User: What surface of Elongin-B does this nanobody cover?

Target: MDAFMMIQRKKVTIFTDAKDNILVHELKKMISRILKVAPQNQQLFYKDEIMDENKTLSDCGLNATIAKAQSPALVGLALRMDDGEFEPLELIPYSSPPELPYVMKNQETNGQEPPM

Starting nanobody: EVQLVESGGGLVQAGGSLRLFCAASGFTVSSYTTAWLRQAPGKRREWVADITPDGSTYYADSVKDRFTISRDNAKNTVSLQMNSLKPEDTAIYFCARASRYNFPGGTGRVLIIDYWGQGTQVTVSS

Backbone model:
């Protein structure tokens, strides 16, 4: 059964669907091919809990019954920093409009792409 | 600078039609996937449709056969024609620059978004 999810790290958003019986590790492998970050440097979160890479998505509570295309599950992604610790989980809330014009300090002049 | 500006939103009766436009600057729309997403009140953002550089189009099941995405390379715009509108189509519609990947196996379709527009409101009254 296909589970639909929105994987978010900072400004990057990944919409994907996957069988809910795959391991979380398989999701990390997909992210690795896209973001060029090895799976051991990734930490995934569902409902504020770390997803154990040796469990299936369904075992983490992320299943096709609740994760629909019209209501995808929100999965957080944190990457390992140079000091060996994972960055804090920072997600942009999608329940409110984007605040890019007011939040970006230099937006009053021209929109600028922030560094990654 | 990459910018995406949506327009064409408004109030429309159920069964009506509306056309949304996404004006892109800072990049060429024919070089990227451009996606439309929407967010209804109190809900998470959902993917609606996208068009890839090669012109292939993809649609969510909920809008298939009612919505049509197209690209005008000369104007550097992408548009979304929305027909047979229903009250459940009421949402803020966002244009986004993306990359599309299709992986075989258990992780099917992947859409990576790196820039969003500000959104345009579409309201469908019954």
């Amino acid at each position: 059964m296909d589970a639909f999810m929105m994987i978010q790290r900072k400004k990057v958003t990944i919409f994907t669907d996957a069988k809910d019986n795959i391991l979380v590790h398989e999701l990390k492998k997909m992210i690795s091919r896209i973001l060029k970050v090895a799976p051991q440097n990734q930490q995934l979160f569902y409902k504020d809990e770390i997803m154990d890479e040796n469990k299936t998505l369904s075992d983490c509570g992320l299943n096709a019954t609740i994760a629909k295309a019209q209501s995808p599950a929100l999965v957080g992604l944190a990457l390992r920093m140079d000091d060996g610790e994972f960055e804090p989980l920072e997600l942009i809330p999608y329940s409110s409009p984007p605040e890019l014009p007011y939040v970006m300090k230099n937006q009053e002049t021209n929109g600028q792409e922030p560094p990654m | 600078e990459v910018q995406l500006v949506e327009s064409g939103g408004g109030l429309v009766q159920a069964g009506g039609s509306l056309r949304l436009f996404c004006a892109a600057s800072g990049f060429t729309v024919s070089s990227y996937t451009t996606a439309w997403l929407r967010q209804a009140p109190g809900k998470r953002r959902e993917w609606v449709a996208d068009i890839t550089p090669d012109g292939s189009t993809y649609y969510a099941d909920s809008v298939k056969d009612r919505f049509t995405i197209s690209r005008d390379n000369a104007k550097n715009t992408v548009s979304l024609q929305m027909n047979s509108l229903k009250p459940e189509d009421t949402a803020i519609y966002f244009c986004a620059r993306a990359s599309r990947y299709n992986f075989p196996g258990g992780t099917g379709r992947v859409l990576i978004i790196d820039y969003w527009g500000q959104g345009t409101q579409v309201t469908v009254s019954s």

Expert: It covers the target strand running from Val12 to Lys19 and the neighboring helix bearing Met30 and Ile34. The binder's CDR3 loop lies along that strand, while its framework reaches target Phe15, Gln70, Leu74 and Tyr94. Numbering is sequential along each chain, with no antibody scheme. All structures and outcomes here are computed predictions, untested by experiment.

User: What does p.Tyr101Gly in the binder's CDR3 do?

Expert: It is predicted to destabilize the complex. Tyr101 only grazes target Ile34, yet the glycine variant has no reliable pose. So light a contact hardly explains this; glycine may make the loop too flexible. The starting design remains the current lead.

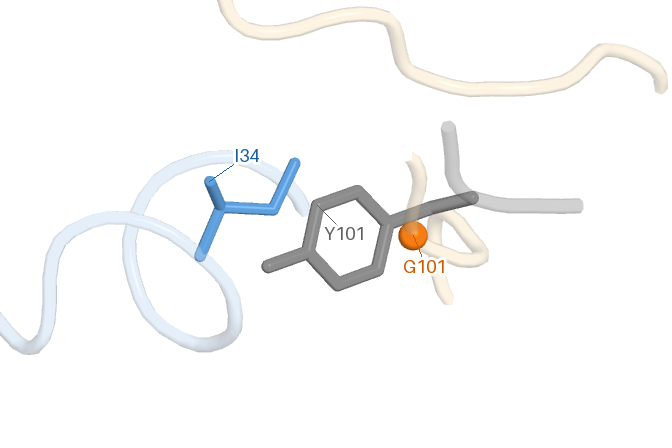
The p.Tyr101Gly variant is laid onto the earlier pose near target Ile34, with the old side chain gray, the new orange and target residues blue. Each close-up shows one of several predicted models, with close polar atoms joined by dashes; the discussion ignores those that don't recur across predictions.

User: What about p.Val110Thr with p.Leu111Ser?

Expert: Predicted affinity falls, so neither is kept. Val110 rests against target Met30 and Ile34, and Leu111 makes a backbone hydrogen bond with target Phe15. The variant cannot be placed with confidence. Polar side chains probably suit this greasy region poorly, though either replacement could be responsible.

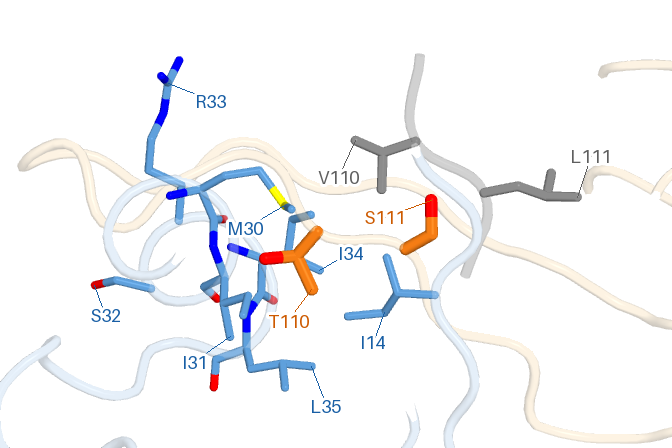
The p.Val110Thr and p.Leu111Ser variant is overlaid on the earlier pose near target Ile14, Met30 and Ile34.

User: And p.Ile112Leu?

Expert: Predicted affinity rises, and this variant becomes the current lead. Both side chains nestle against target Ile14 and Ile34, although the pose shifts. Leucine branches farther from the backbone, which may fit the nonpolar space between strand and helix better.

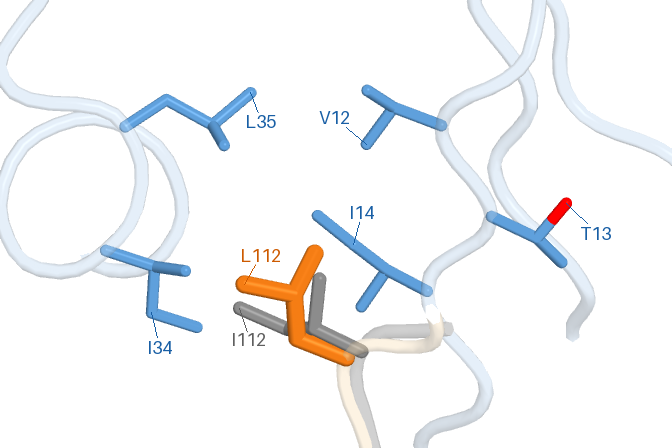
The p.Ile112Leu replacement is shown with target Val12, Ile14, Ile34 and Leu35.

User: How does p.Phe103Arg with p.Arg109Ala fare?

Expert: The pair is predicted to destabilize the complex and is dropped. Phe103 lies against target Met30, Arg33 and Ile34, whereas Arg103 turns to the strand, hydrogen bonding with Thr16 and forming a salt bridge with Asp17. Ala109 loses Arg109's own salt bridge to Asp17 and its backbone hydrogen bonds. The new polar contacts apparently fail to repay these losses.

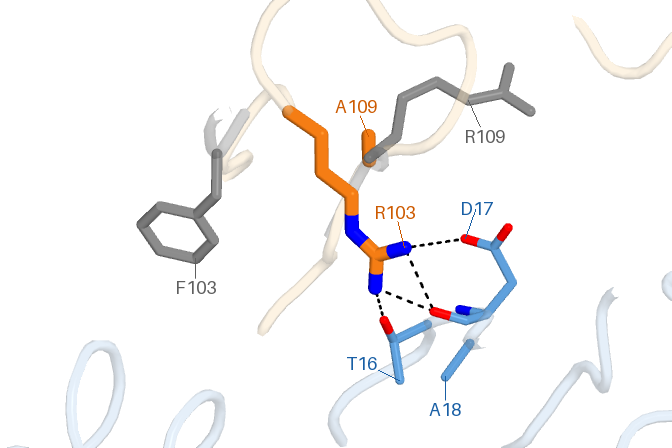
The p.Phe103Arg and p.Arg109Ala replacements appear near target Thr16 and Asp17, with the old binder laid onto the new pose.

User: What happens with p.Phe103Ile and p.Gly108Thr?

Expert: Modelled affinity falls, leaving the current lead in place. Ile103 reaches the same helix residues as phenylalanine, but Thr108 loses glycine's backbone hydrogen bond with target Asp17. Glycine may permit a bend that threonine resists, although its effect is not isolated.

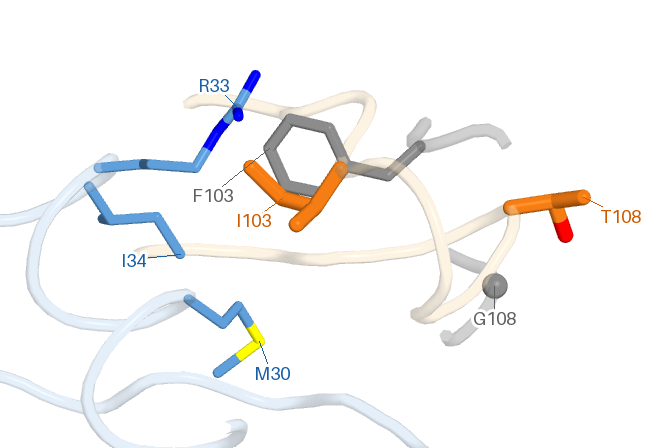
The p.Phe103Ile and p.Gly108Thr replacements are shown in the new pose with target Met30, Arg33 and Ile34.

User: And p.Leu111Lys with p.Leu112Trp?

Expert: Predicted affinity falls sharply, and both are discarded. In the current lead, Leu111 pairs with the backbone of target Phe15, and Leu112 sits against Ile14 and Ile34. No dependable pose emerges for the variant. Tryptophan may be too bulky there, and lysine's charge could also contribute.

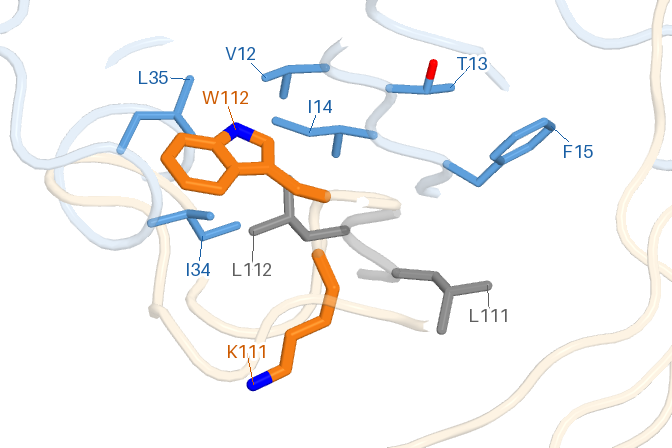
The p.Leu111Lys and p.Leu112Trp variant is overlaid on the earlier pose near target Ile14, Phe15 and Ile34.

User: What does p.Ile113Gln do?

Expert: It is predicted to destabilize the complex greatly, so Ile113 stays. Glutamine preserves the backbone hydrogen bond with target Thr13 but loses isoleucine's contact with Phe15. As the pose shifts, binder Trp47 meets Phe15, while binder Trp116 leaves target Thr13 and Tyr94. This suggests that position 113 needs a nonpolar side chain as well as backbone pairing.

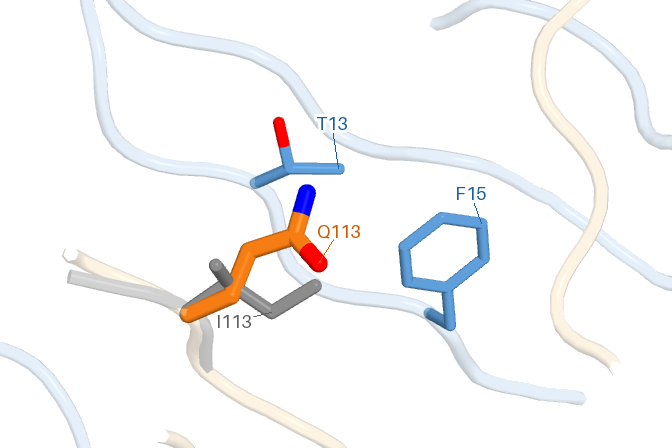
The p.Ile113Gln replacement is shown in the new pose with target Thr13 and Phe15.

User: How about p.Thr107Arg with p.Leu112Glu?

Expert: Computed affinity falls steeply, and the current lead stands. Thr107 only brushes the target's strand and helix, while Leu112 contacts Ile14 and Ile34. The variant has no trustworthy pose. Burying glutamate between those isoleucines would probably be costly, but arginine's share is unknown.

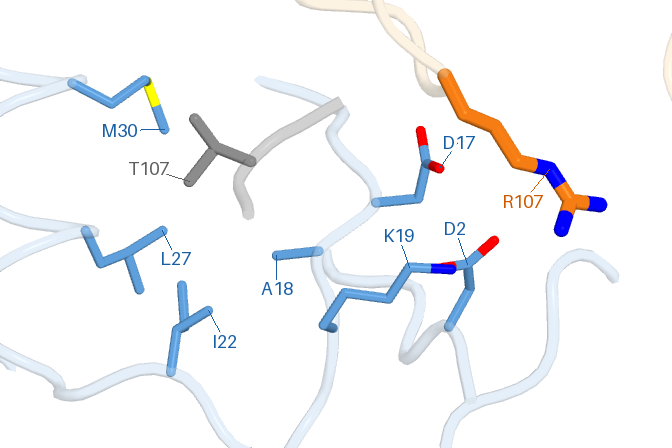
The p.Thr107Arg replacement is overlaid on the earlier pose near target Asp17, Ala18, Ile22 and Met30.

User: And p.Phe103Val with p.Leu112Phe?

Expert: Together they are predicted to destabilize the complex, so neither carries forward. Val103 retains target Met30 but loses Arg33 and Ile34. Phe112 adds target Val12 and Leu35 to leucine's contacts. Reduced coverage of the helix may outweigh that gain, or the ring at 112 may crowd its site.

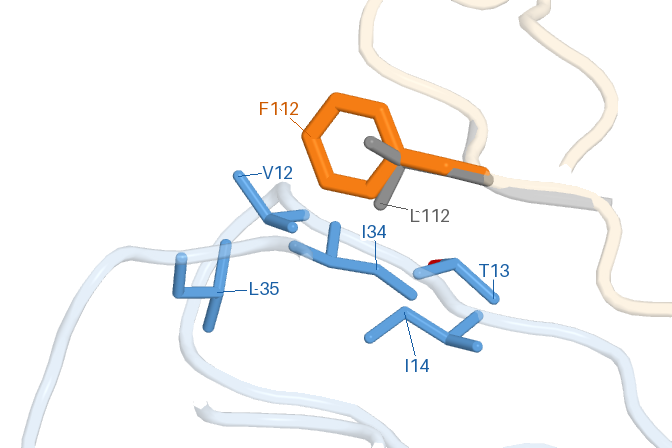
The p.Leu112Phe replacement is shown in the new pose with target Val12, Ile14, Ile34 and Leu35.

User: What comes of p.Thr107His with p.Arg109Leu?

Expert: Predicted affinity rises sharply, making this the current lead. Where threonine makes only glancing contact, His107 hydrogen bonds with target Thr16 and the Asp17 backbone and leans on Ala18 and Met30. Leu109 gives up the salt bridge to Asp17 but keeps the backbone hydrogen bonds and settles against target Phe15 and Thr16. Fuller packing plausibly explains the gain, though neither replacement can be credited alone.

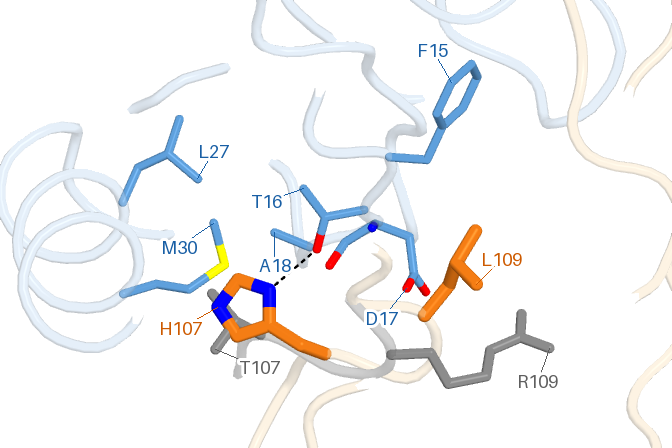
The p.Thr107His and p.Arg109Leu replacements appear in the new pose with target Phe15, Thr16, Asp17, Ala18 and Met30.

User: What about p.Gly108Ala with p.Leu109Pro?

Expert: This variant is predicted to destabilize the complex strongly and is set aside. Both positions lose their backbone hydrogen bonds, leaving Ala108 skimming target Asp17 and Pro109 skimming Phe15. Binder His107 loses its hydrogen bonds too. Proline has no amide hydrogen to donate, so it likely disrupts strand pairing, and alanine may add strain.

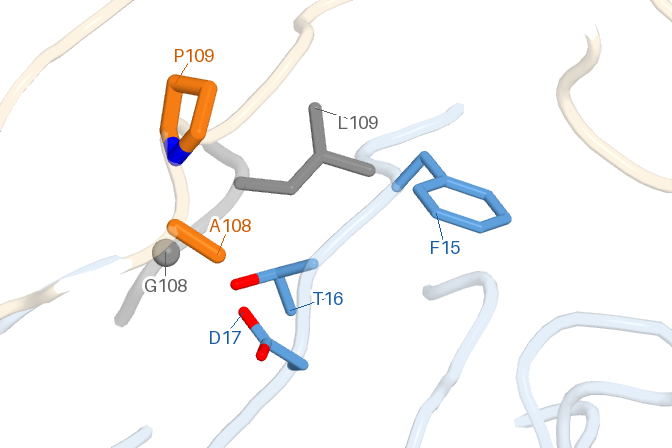
The p.Gly108Ala and p.Leu109Pro replacements are shown with target Phe15, Thr16 and Asp17.

User: And p.Ile113Glu with p.Tyr115Phe?

Expert: Predicted affinity falls a long way, so both are dropped. Glu113 leaves isoleucine's partners, target Thr13 and Phe15, to pair with the Lys11 backbone and contact Tyr94. Binder His107 also loses its hold on Met30. Neither residue at 115 touches the target steadily. As with glutamine, a polar side chain at 113 seems poorly suited to Phe15.

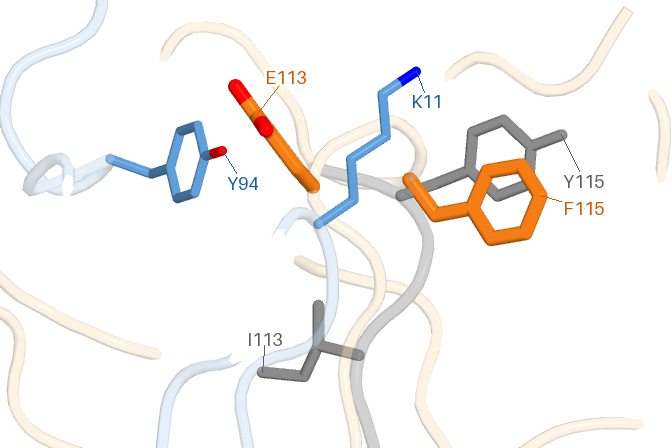
The p.Ile113Glu and p.Tyr115Phe replacements appear in the new pose with target Lys11 and Tyr94.

User: How does p.Tyr32His in CDR1 fare with p.Ser99Val in CDR3?

Expert: Predicted affinity is essentially unchanged, and the current lead is retained. Neither position has a lasting target contact before or after. The pose shifts and some contacts elsewhere lapse, including binder Arg44 with target Met6, at no evident net cost.

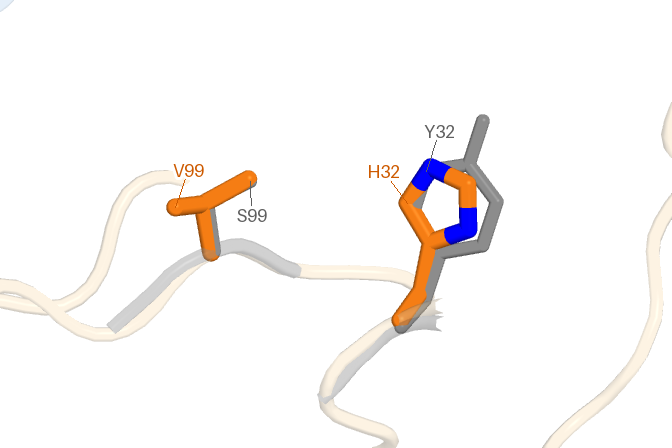
The p.Tyr32His and p.Ser99Val replacements appear in the new pose, with no target residue close enough to draw.

User: What about p.Ser99Gly with p.Leu109Val?

Expert: The pair is predicted to destabilize the complex severely and is not kept. Position 99 still makes no steady contact. Val109 only grazes target Phe15, Thr16 and Asp17, without leucine's packing or backbone hydrogen bonds. Valine may be too short, and glycine may loosen the loop.

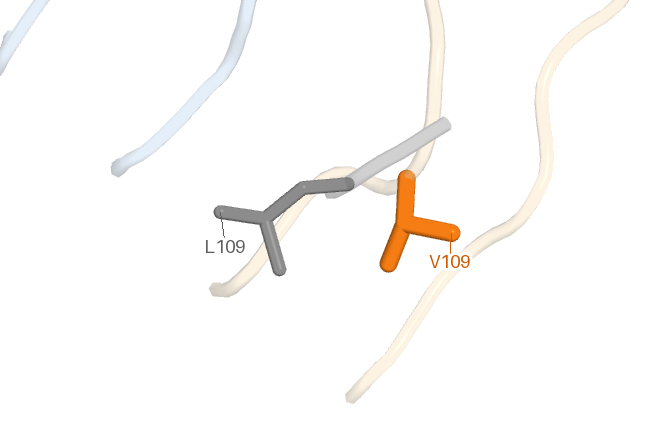
The p.Leu109Val replacement appears in the new pose, with no target residue near enough to draw.

User: And p.Arg97Gln with p.His107Trp?

Expert: This variant is predicted to stabilize the complex and becomes the current lead. Trp107 gives up histidine's hydrogen bonds but keeps target Ala18 and Met30 and reaches Ile22, Glu26 and Leu27. Its larger ring plausibly fills the space between strand and helix better. Position 97 has no steady target contact either way, though an indirect contribution remains possible.

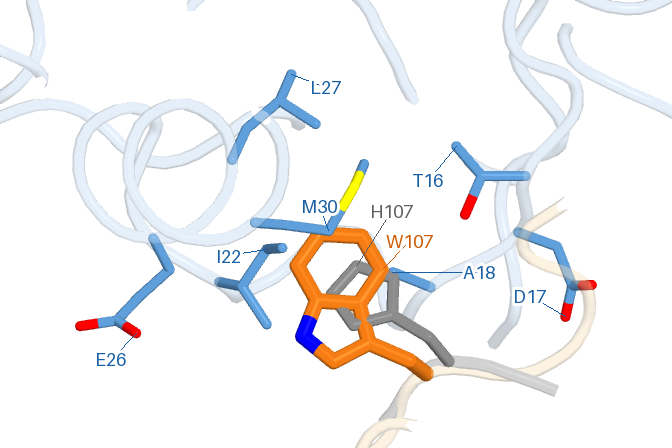
The p.His107Trp replacement is shown with target Ala18, Ile22, Glu26, Leu27 and Met30.

User: Which variant ranks highest overall?

Expert: The one carrying p.Arg97Gln, p.Thr107Trp, p.Arg109Leu and p.Ile112Leu relative to the start. Its predicted affinity is far higher than the starting design's, and its interface is modelled with confidence.

Final nanobody: EVQLVESGGGLVQAGGSLRLFCAASGFTVSSYTTAWLRQAPGKRREWVADITPDGSTYYADSVKDRFTISRDNAKNTVSLQMNSLKPEDTAIYFCAQASRYNFPGGWGLVLLIDYWGQGTQVTVSS

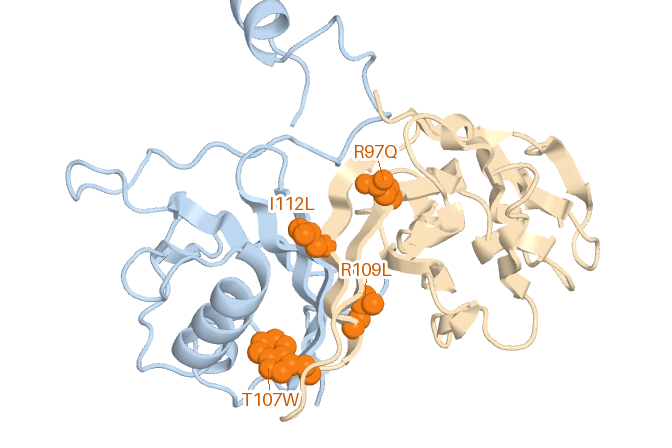
The whole final complex shows the target in pale blue and the binder in pale orange, with side chains that differ from the start as orange spheres.

User: What does this target want from a binder?

Expert: The predictions favor a CDR3 that pairs with the target strand: binder Gly108 and Leu109 with Asp17, Leu111 with Phe15, and Ile113 with Thr13. Around that backbone they favor well-fitted nonpolar side chains: a large aromatic at 107 between strand and helix, leucine at 109 and isoleucine at 113 against target Phe15, and leucine at 112 against Ile14 and Ile34. The binder's aromatic Tyr101 and Phe103 cover the helix, while framework Leu37 and Trp116 also meet target Phe15.

They disfavor glycine at 101 and polar residues at 113. With less certainty, because the replacements come in pairs, they also disfavor polar residues at 110 and 111, charge or aromatic bulk at 112, short side chains or proline at 109, and giving up Phe103 or Gly108.